# Changing a minibinder against EutN

The target is the ethanolamine utilization protein EutN from a Cloacimonadota bacterium.

Target sequence: MKLGRIEGTVVCTIKDERLLGLKLLIVHECDVHLKAINAYHVAADTVQAGPGDLVMFASGSSARQTELTQKKAIDCAIVAIVDSVNLIQ

Starting binder sequence: DEIFAELDLFEDFEEVEVEEEEEGDGSGYVEITAKSDEEDDDELLLLMEELLTRLFNLFKNESLFERVSIRLRVIGRNGQILEMDGRFFFNRR

Folding the sequences together gives this model.
Amino acid sequence: MKLGRIEGTVVCTIKDERLLGLKLLIVHECDVHLKAINAYHVAADTVQAGPGDLVMFASGSSARQTELTQKKAIDCAIVAIVDSVNLIQ
Amino acid sequence: DEIFAELDLFEDFEEVEVEEEEEGDGSGYVEITAKSDEEDDDELLLLMEELLTRLFNLFKNESLFERVSIRLRVIGRNGQILEMDGRFFFNRR
């Protein structure tokens, strides 16, 4: 799994049945320091994430492991919301 | 409780404490403190990410909870504490 920040939503006018019923979000992938890297993903929102949220997401066959994404044409799914990360020295 | 006894779950850590609760609405809460011999902050972040991945797969396979709130503390060799609060979701229709 990887980390990313939600930058926006995808508003679709397409009639493709494989995408109906999915909320799609744009995820800007982050490294372990929570710094954005040059990688973006379109992910299905199974967790009701919103813009600015830090999330964990899965890709490939792992993205199709949720009931909402099974047998759908989706490559990425959001699986967790990270509420905070703190380093205390 | 017994689901946390899996050998590979905590293989990269020296000491682990687990506390868990079941909420009245059927959701789960888990608090985990894991000590590591790692002294580098970047490596501690990688260990935390890996442990979170293992925990997600564990709850997905072994738990009936639709939602698990987690507090994870990873403690490094130099006494630094990396603390994460998050929510796993296992939505079904």

All structures and binding effects described here come from calculation, not from experiment.

## 1. Binder positions 89, 92 and 93

The mutant carrying p.Phe89Pro, p.Arg92His and p.Arg93Asn is predicted to be deleterious. In the starting binder, Phe89 lies on the fourth strand against target Val47 and Ile81. In the following loop, Arg92 grazes target Glu67 and the Arg93 backbone hydrogen-bonds to it. The mutant cannot be placed reliably on the target, so the responsible change is unclear. The starting binder remains the working design.

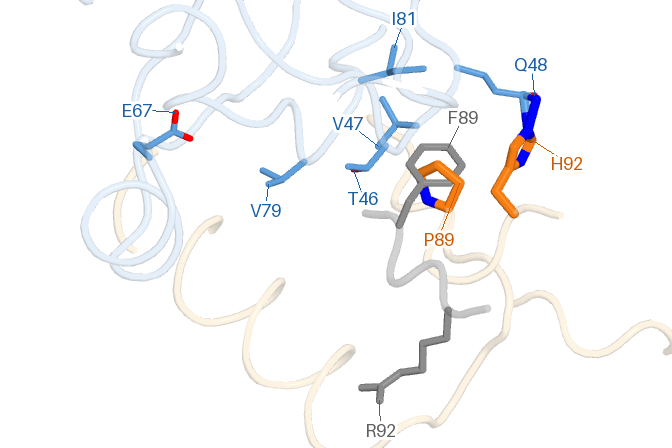
Changes p.Phe89Pro and p.Arg92His near target Val47, Glu67 and Ile81, with old side chains gray, new ones orange and target residues blue. The close-ups each come from a single predicted structure, whose polar contacts are dashed; a bond that most other predictions lack is treated as absent in the text.

## 2. Binder positions 49, 56 and 92

Together, p.Glu49Lys, p.Phe56Tyr and p.Arg92Lys are predicted to be neutral and are not kept. On the binder's first helix, Lys49 hydrogen-bonds to the target Met1 backbone and touches target Val32, residues that Glu49 only brushes. Tyr56 covers target Met1 and Val79 just as phenylalanine does, suggesting that either ring suits this patch. Lys92 makes no lasting contact.

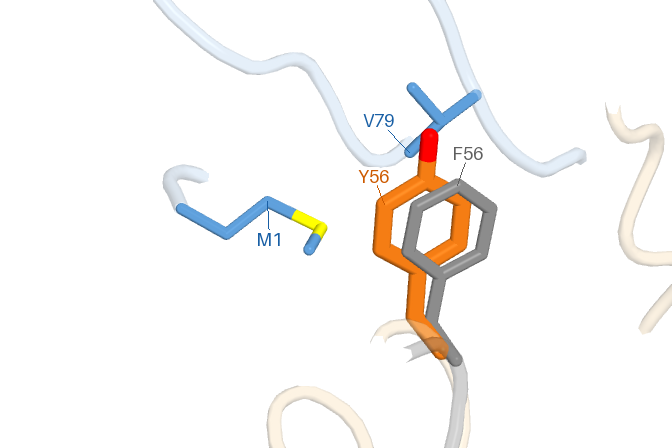
Change p.Phe56Tyr beside target Met1 and Val79.

## 3. Binder positions 17 and 85

The calculation favors p.Glu17Asp with p.Asp85Asn, and this mutant becomes the working design. Binder residue 17 has no stable target contact in either form. Asn85, on the fourth strand, preserves the aspartate's backbone pairing with target Asp83 and Ser84 and its additional hydrogen bond to Ser84. The contacts show no gain, but removing a negative charge near target Asp83 may relieve repulsion.

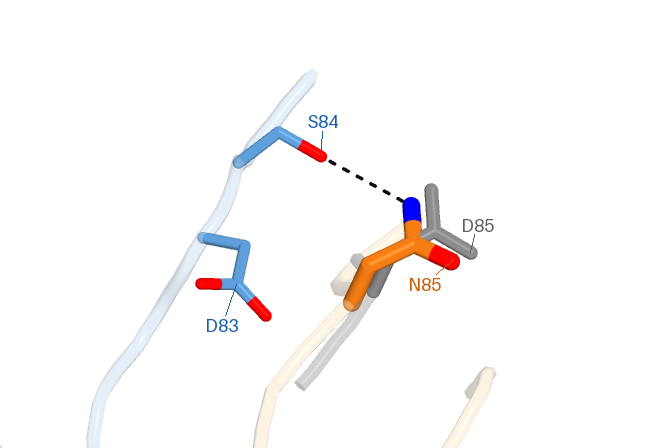
Change p.Asp85Asn beside target Asp83 and Ser84.

## 4. Binder positions 41, 53 and 87

Combining p.Asp41Trp, p.Thr53Glu and p.Arg87Leu is predicted to be strongly beneficial, and all are carried forward. On the helix, Trp41 gives up the aspartate's hydrogen bond to target Gln89 but extends its packing from target Leu87 to Ile88, a greasy surface suited to a large ring. Glu53 rests on target Met1, as threonine does, and adds a hydrogen bond to its backbone.

Binder Leu87 keeps the backbone pairing with target Ile81 while losing the arginine's packing there and its salt bridge to target Asp83. Meanwhile, binder Glu49 gains a salt bridge to target Lys2. No single change can be given the credit.

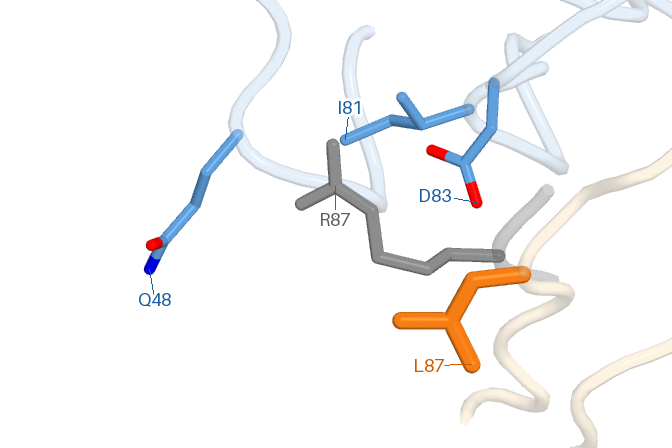
Change p.Arg87Leu near target Ile81 and Asp83.

## 5. Binder positions 53, 87 and 89

The set p.Glu53Met, p.Leu87Met and p.Phe89Thr is strongly disfavored by the calculation and is dropped. Binder Met53 still touches target Met1 but lacks the carboxylate that bonds to its backbone. Binder Met87 pairs as leucine does. Thr89 stays on target Val47 without the backbone bond to target Val79 that Phe89 makes in the working design. The lost hydrogen bonds may contribute.

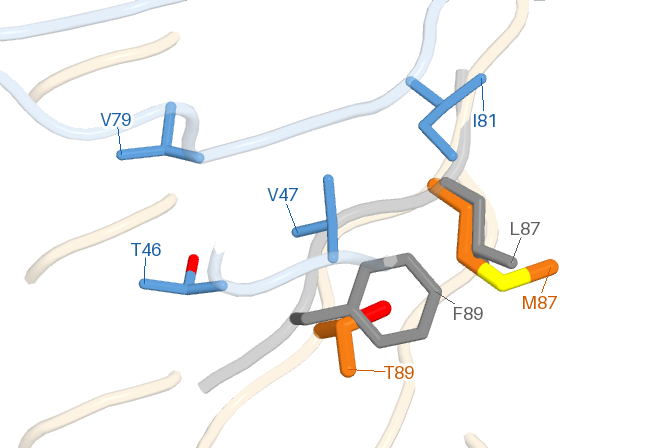
Changes p.Phe89Thr and p.Leu87Met near target Val47, Val79 and Ile81.

## 6. Binder positions 52, 85 and 87

With p.Leu52Met, p.Asn85Asp and p.Leu87Arg, the predicted effect is strongly deleterious, so the working design stands. Met52 on the helix meets target Met56 as leucine does, Asp85 keeps the asparagine's hydrogen bonds, and Arg87 regains its salt bridge to target Asp83. However, binder Glu49 loses its salt bridge to target Lys2, and binder Phe89 its backbone bond to target Val79. These losses, or the restored charge at 85, may outweigh the gain.

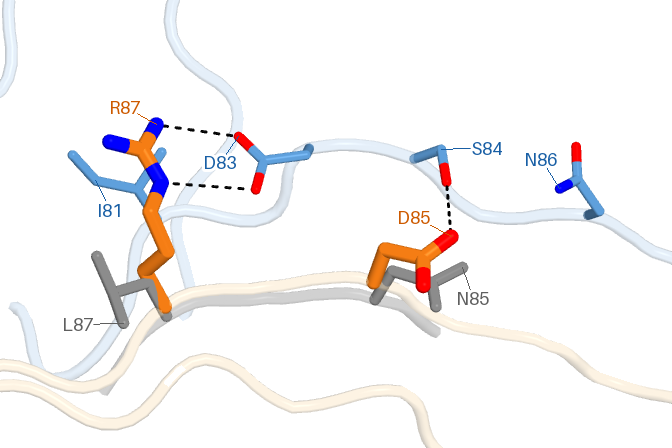
Changes p.Asn85Asp and p.Leu87Arg near target Ile81, Asp83 and Ser84.

## 7. Binder positions 52, 56 and 83

The changes p.Leu52Phe, p.Phe56Lys and p.Glu83Met are heavily disfavored by the calculation and are discarded. No dependable complex emerges. In the working design, Leu52 and Phe56 cover target Met56, Met1 and Val79, where extra bulk at 52 or a charge at 56 could fit poorly. Methionine also cannot reproduce the side-chain hydrogen bond from Glu83, on the binder strand, to target Asn86.

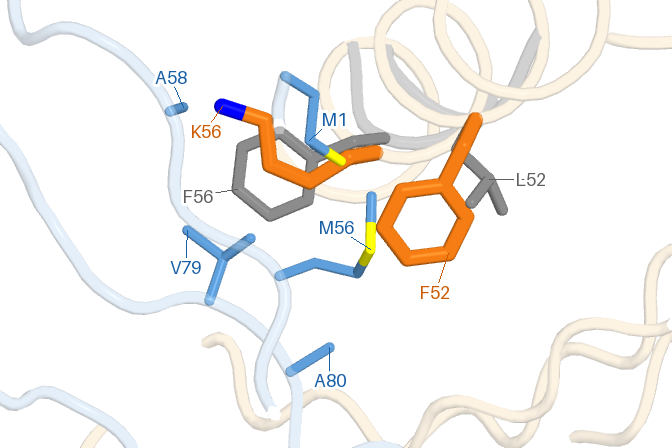
Changes p.Phe56Lys and p.Leu52Phe laid onto the earlier design's pose, near target Met1, Met56 and Val79.

## 8. Binder positions 83 and 89

Pairing p.Glu83Arg with p.Phe89Ser is predicted to be highly deleterious, and neither is retained. The mutant's position on the target is uncertain. Arginine reverses the charge of the binder residue that bonds to target Asn86, while serine offers little nonpolar surface to target Val47. Either could loosen the strand.

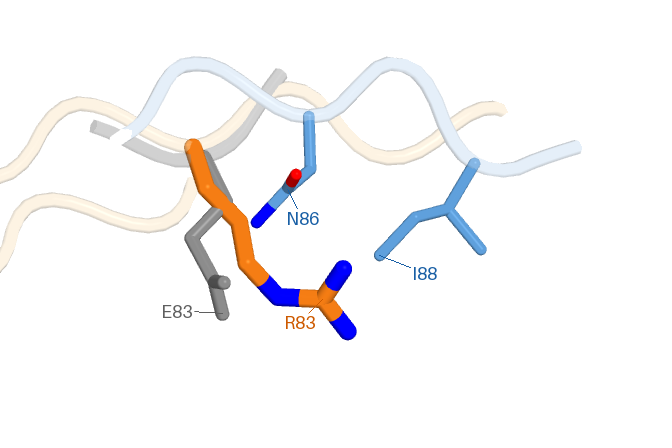
Change p.Glu83Arg laid onto the earlier design's pose, near target Asn86 and Ile88.

## 9. Binder positions 41 and 53

The calculation strongly disfavors p.Trp41Val with p.Glu53Val, leaving the working design as it is. No reliable binding mode is found. Valine is much smaller than the tryptophan lying on target Leu87 and Ile88, and it cannot make the glutamate's hydrogen bond to target Met1. Two β-branched residues might also destabilize the helix.

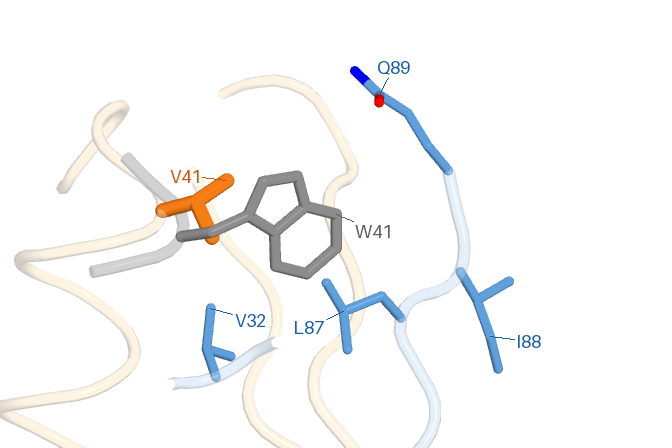
Change p.Trp41Val laid onto the earlier design's pose, near target Val32, Leu87 and Ile88.

## 10. Binder positions 41 and 56

A strongly deleterious effect is predicted for p.Trp41Ser with p.Phe56Leu, and the mutant is set aside. It too lacks a trustworthy placement. The helix loses the ring facing target Leu87 and Ile88 along with the ring facing target Met1 and Val79, which plausibly leaves too little nonpolar surface in contact.

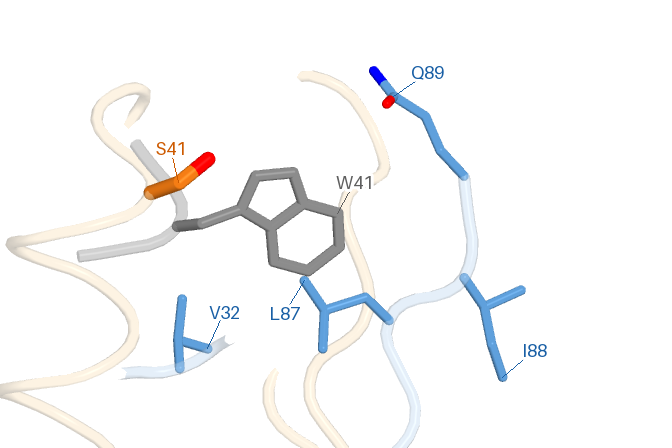
Change p.Trp41Ser laid onto the earlier design's pose, near target Val32, Leu87 and Ile88.

## 11. Binder positions 80 and 89

The mutant with p.Gln80Met and p.Phe89Leu is sharply disfavored by the calculation and goes no further. At opposite ends of the binder strand, Met80 still touches target Gln89 and Leu89 still touches target Val47. The backbone bond from binder residue 89 to target Val79 disappears, but these modest differences do not clearly account for so large a drop.

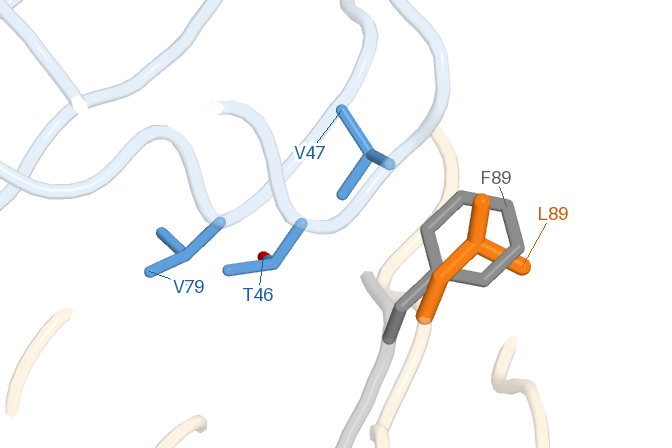
Change p.Phe89Leu near target Thr46, Val47 and Val79.

## 12. Binder positions 49 and 89

Introducing p.Glu49Asp and p.Phe89Tyr is predicted to be very deleterious, so both are left behind. Glu49 lies against target Met1 and Lys2 and forms a salt bridge with the lysine, whereas Asp49 only skims Met1. The charge is the same, but the side chain is probably too short. Tyr89 adds target Ile81 to its contact with Val47 while losing the backbone bond to Val79.

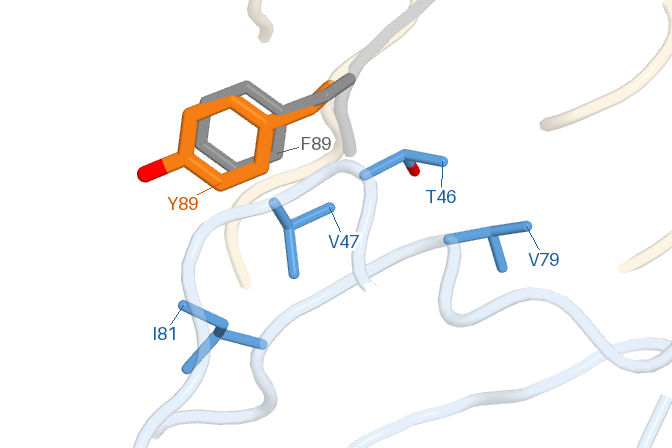
Change p.Phe89Tyr near target Val47, Val79 and Ile81.

## 13. Binder positions 49 and 83

The combination of p.Glu49Asp and p.Glu83Met is strongly disfavored by the calculation and is not adopted. The complex is too uncertain to read new contacts from. The changes alter the side chains that engage target Lys2 and Asn86, so helix and strand may each lose a polar anchor.

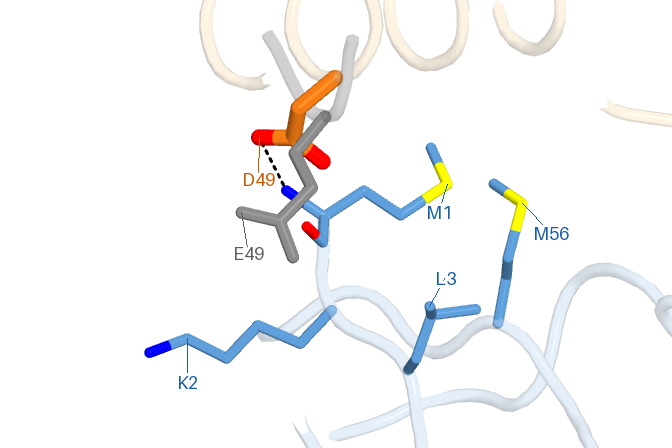
Change p.Glu49Asp near target Met1, Lys2 and Leu3.

## 14. Binder positions 81 and 85

For p.Ile81Val with p.Asn85Lys, the prediction is neutral, and the working design is unchanged. Binder Val81 preserves the backbone pairing with target Ile88. Lys85 keeps the pairing with target Asp83 and Ser84 but loses the additional bond to Ser84. That bond appears dispensable, and the result fits the idea that position 85 mainly needs to avoid a negative charge.

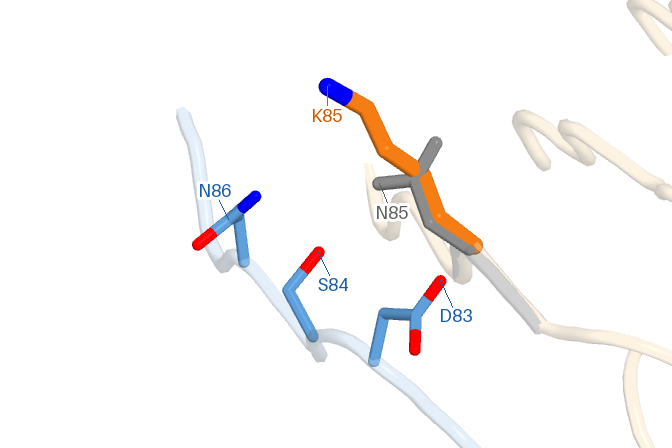
Change p.Asn85Lys near target Asp83, Ser84 and Asn86.

## 15. Binder positions 56 and 60

The pair p.Phe56Trp and p.Lys60Leu is predicted to be beneficial and enters the working design. Trp56 retains the phenylalanine's contacts with target Met1 and Val79 and also reaches target Ser62, Gln65 and Thr66. One helical turn along, Leu60 settles against target Gln65, where lysine has no lasting contact. Binder Trp41 also picks up target Val32. The broader packing is a likely explanation, though the two changes are not tested separately.

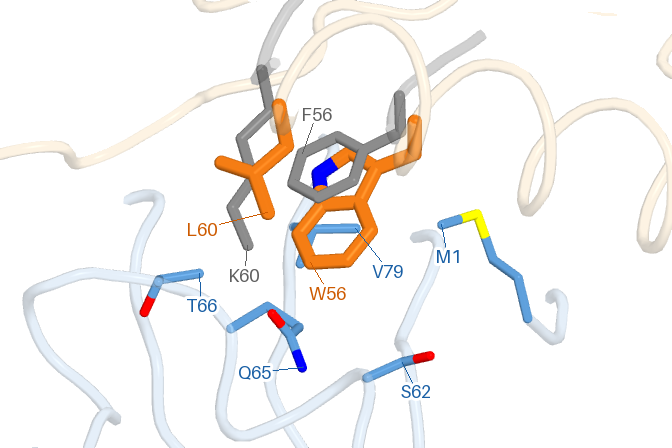
Changes p.Phe56Trp and p.Lys60Leu near target Met1, Ser62, Gln65, Thr66 and Val79.

## 16. Binder positions 42 and 89

The calculation is indifferent to p.Asp42Gln with p.Phe89Pro, and they are not carried forward. On the helix, Gln42 lies against target Asp31 and Val32, where aspartate only grazes Val32. Pro89 keeps the contact with target Val47 but, having no backbone NH, loses the bond to target Val79. Neither that bond nor the aromatic ring is therefore essential here, although the new helix contacts may be compensating.

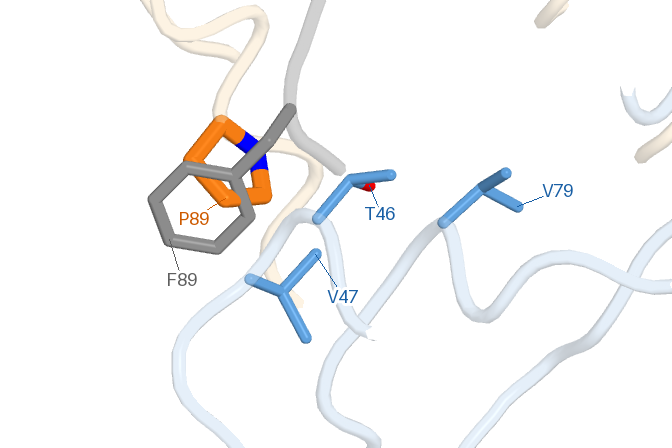
Change p.Phe89Pro near target Thr46, Val47 and Val79.

## 17. Binder positions 41, 42 and 87

Taken together, p.Trp41Pro, p.Asp42Gln and p.Leu87Arg are predicted to be neutral, so the working design stays. Binder Pro41 keeps the tryptophan's contacts with target Val32 and Leu87 but not Ile88, and Gln42 hydrogen-bonds to the target Val32 backbone. Binder Arg87 recovers its packing against target Ile81 and its salt bridge to Asp83. Gains may offset losses, and arginine at 87 is evidently tolerable in this setting.

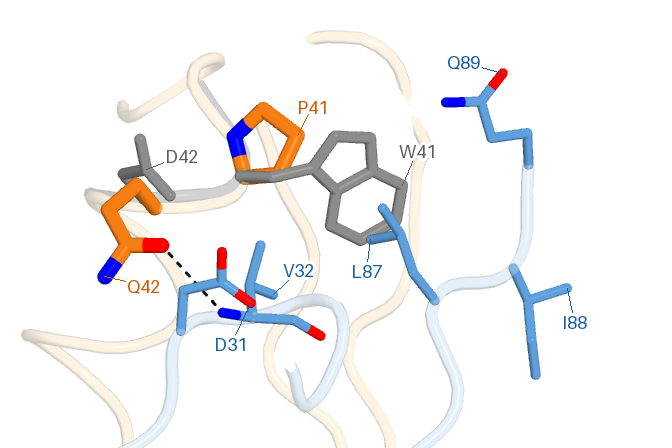
Changes p.Trp41Pro and p.Asp42Gln near target Asp31, Val32, Leu87 and Ile88.

## What the predictions favor against EutN

The best design overall is mutant 15, which carries p.Glu17Asp, p.Asp41Trp, p.Thr53Glu, p.Phe56Trp, p.Lys60Leu, p.Asp85Asn and p.Arg87Leu. It is strongly favored over the starting binder by the calculation, and its interface is modelled with confidence.

Final binder sequence: DEIFAELDLFEDFEEVDVEEEEEGDGSGYVEITAKSDEEDWDELLLLMEELLERLWNLFLNESLFERVSIRLRVIGRNGQILEMNGLFFFNRR

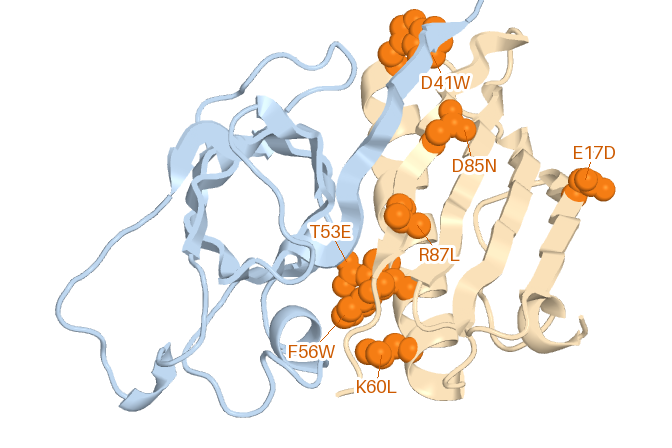
The final complex, with the target pale blue, the binder pale orange and side chains that differ from the start as orange spheres.

The predictions favor a binder that pairs a strand with the target's backbone from Val79 to Ile88 and lays a helix alongside. Because every mutant combines changes, the preferences at individual positions are inferences.

On the binder helix, the favored residues are a large aromatic at 56, ideally tryptophan spanning target Met1, Val79 and Gln65, with leucines at 52 and 60 against target Met56 and Gln65. Tryptophan at 41 covers target Val32, Leu87 and Ile88, although proline is tolerated in one combination. Glutamates at 49 and 53 suit target Lys2 and the backbone around Met1.

On the binder strand, the calculation favors glutamate at 83 for target Asn86, a non-acidic residue at 85 near target Asp83, and phenylalanine at 89 against target Val47. Position 87 keeps its backbone pairing with leucine, methionine or arginine, and its salt bridge is not required.

The changes to avoid are those seen only in strongly disfavored mutants: shortening Glu49, making residue 53 nonpolar, replacing Leu52 or Glu83, removing the ring at 56, placing valine or serine at 41, and placing serine, threonine, leucine or tyrosine at 89.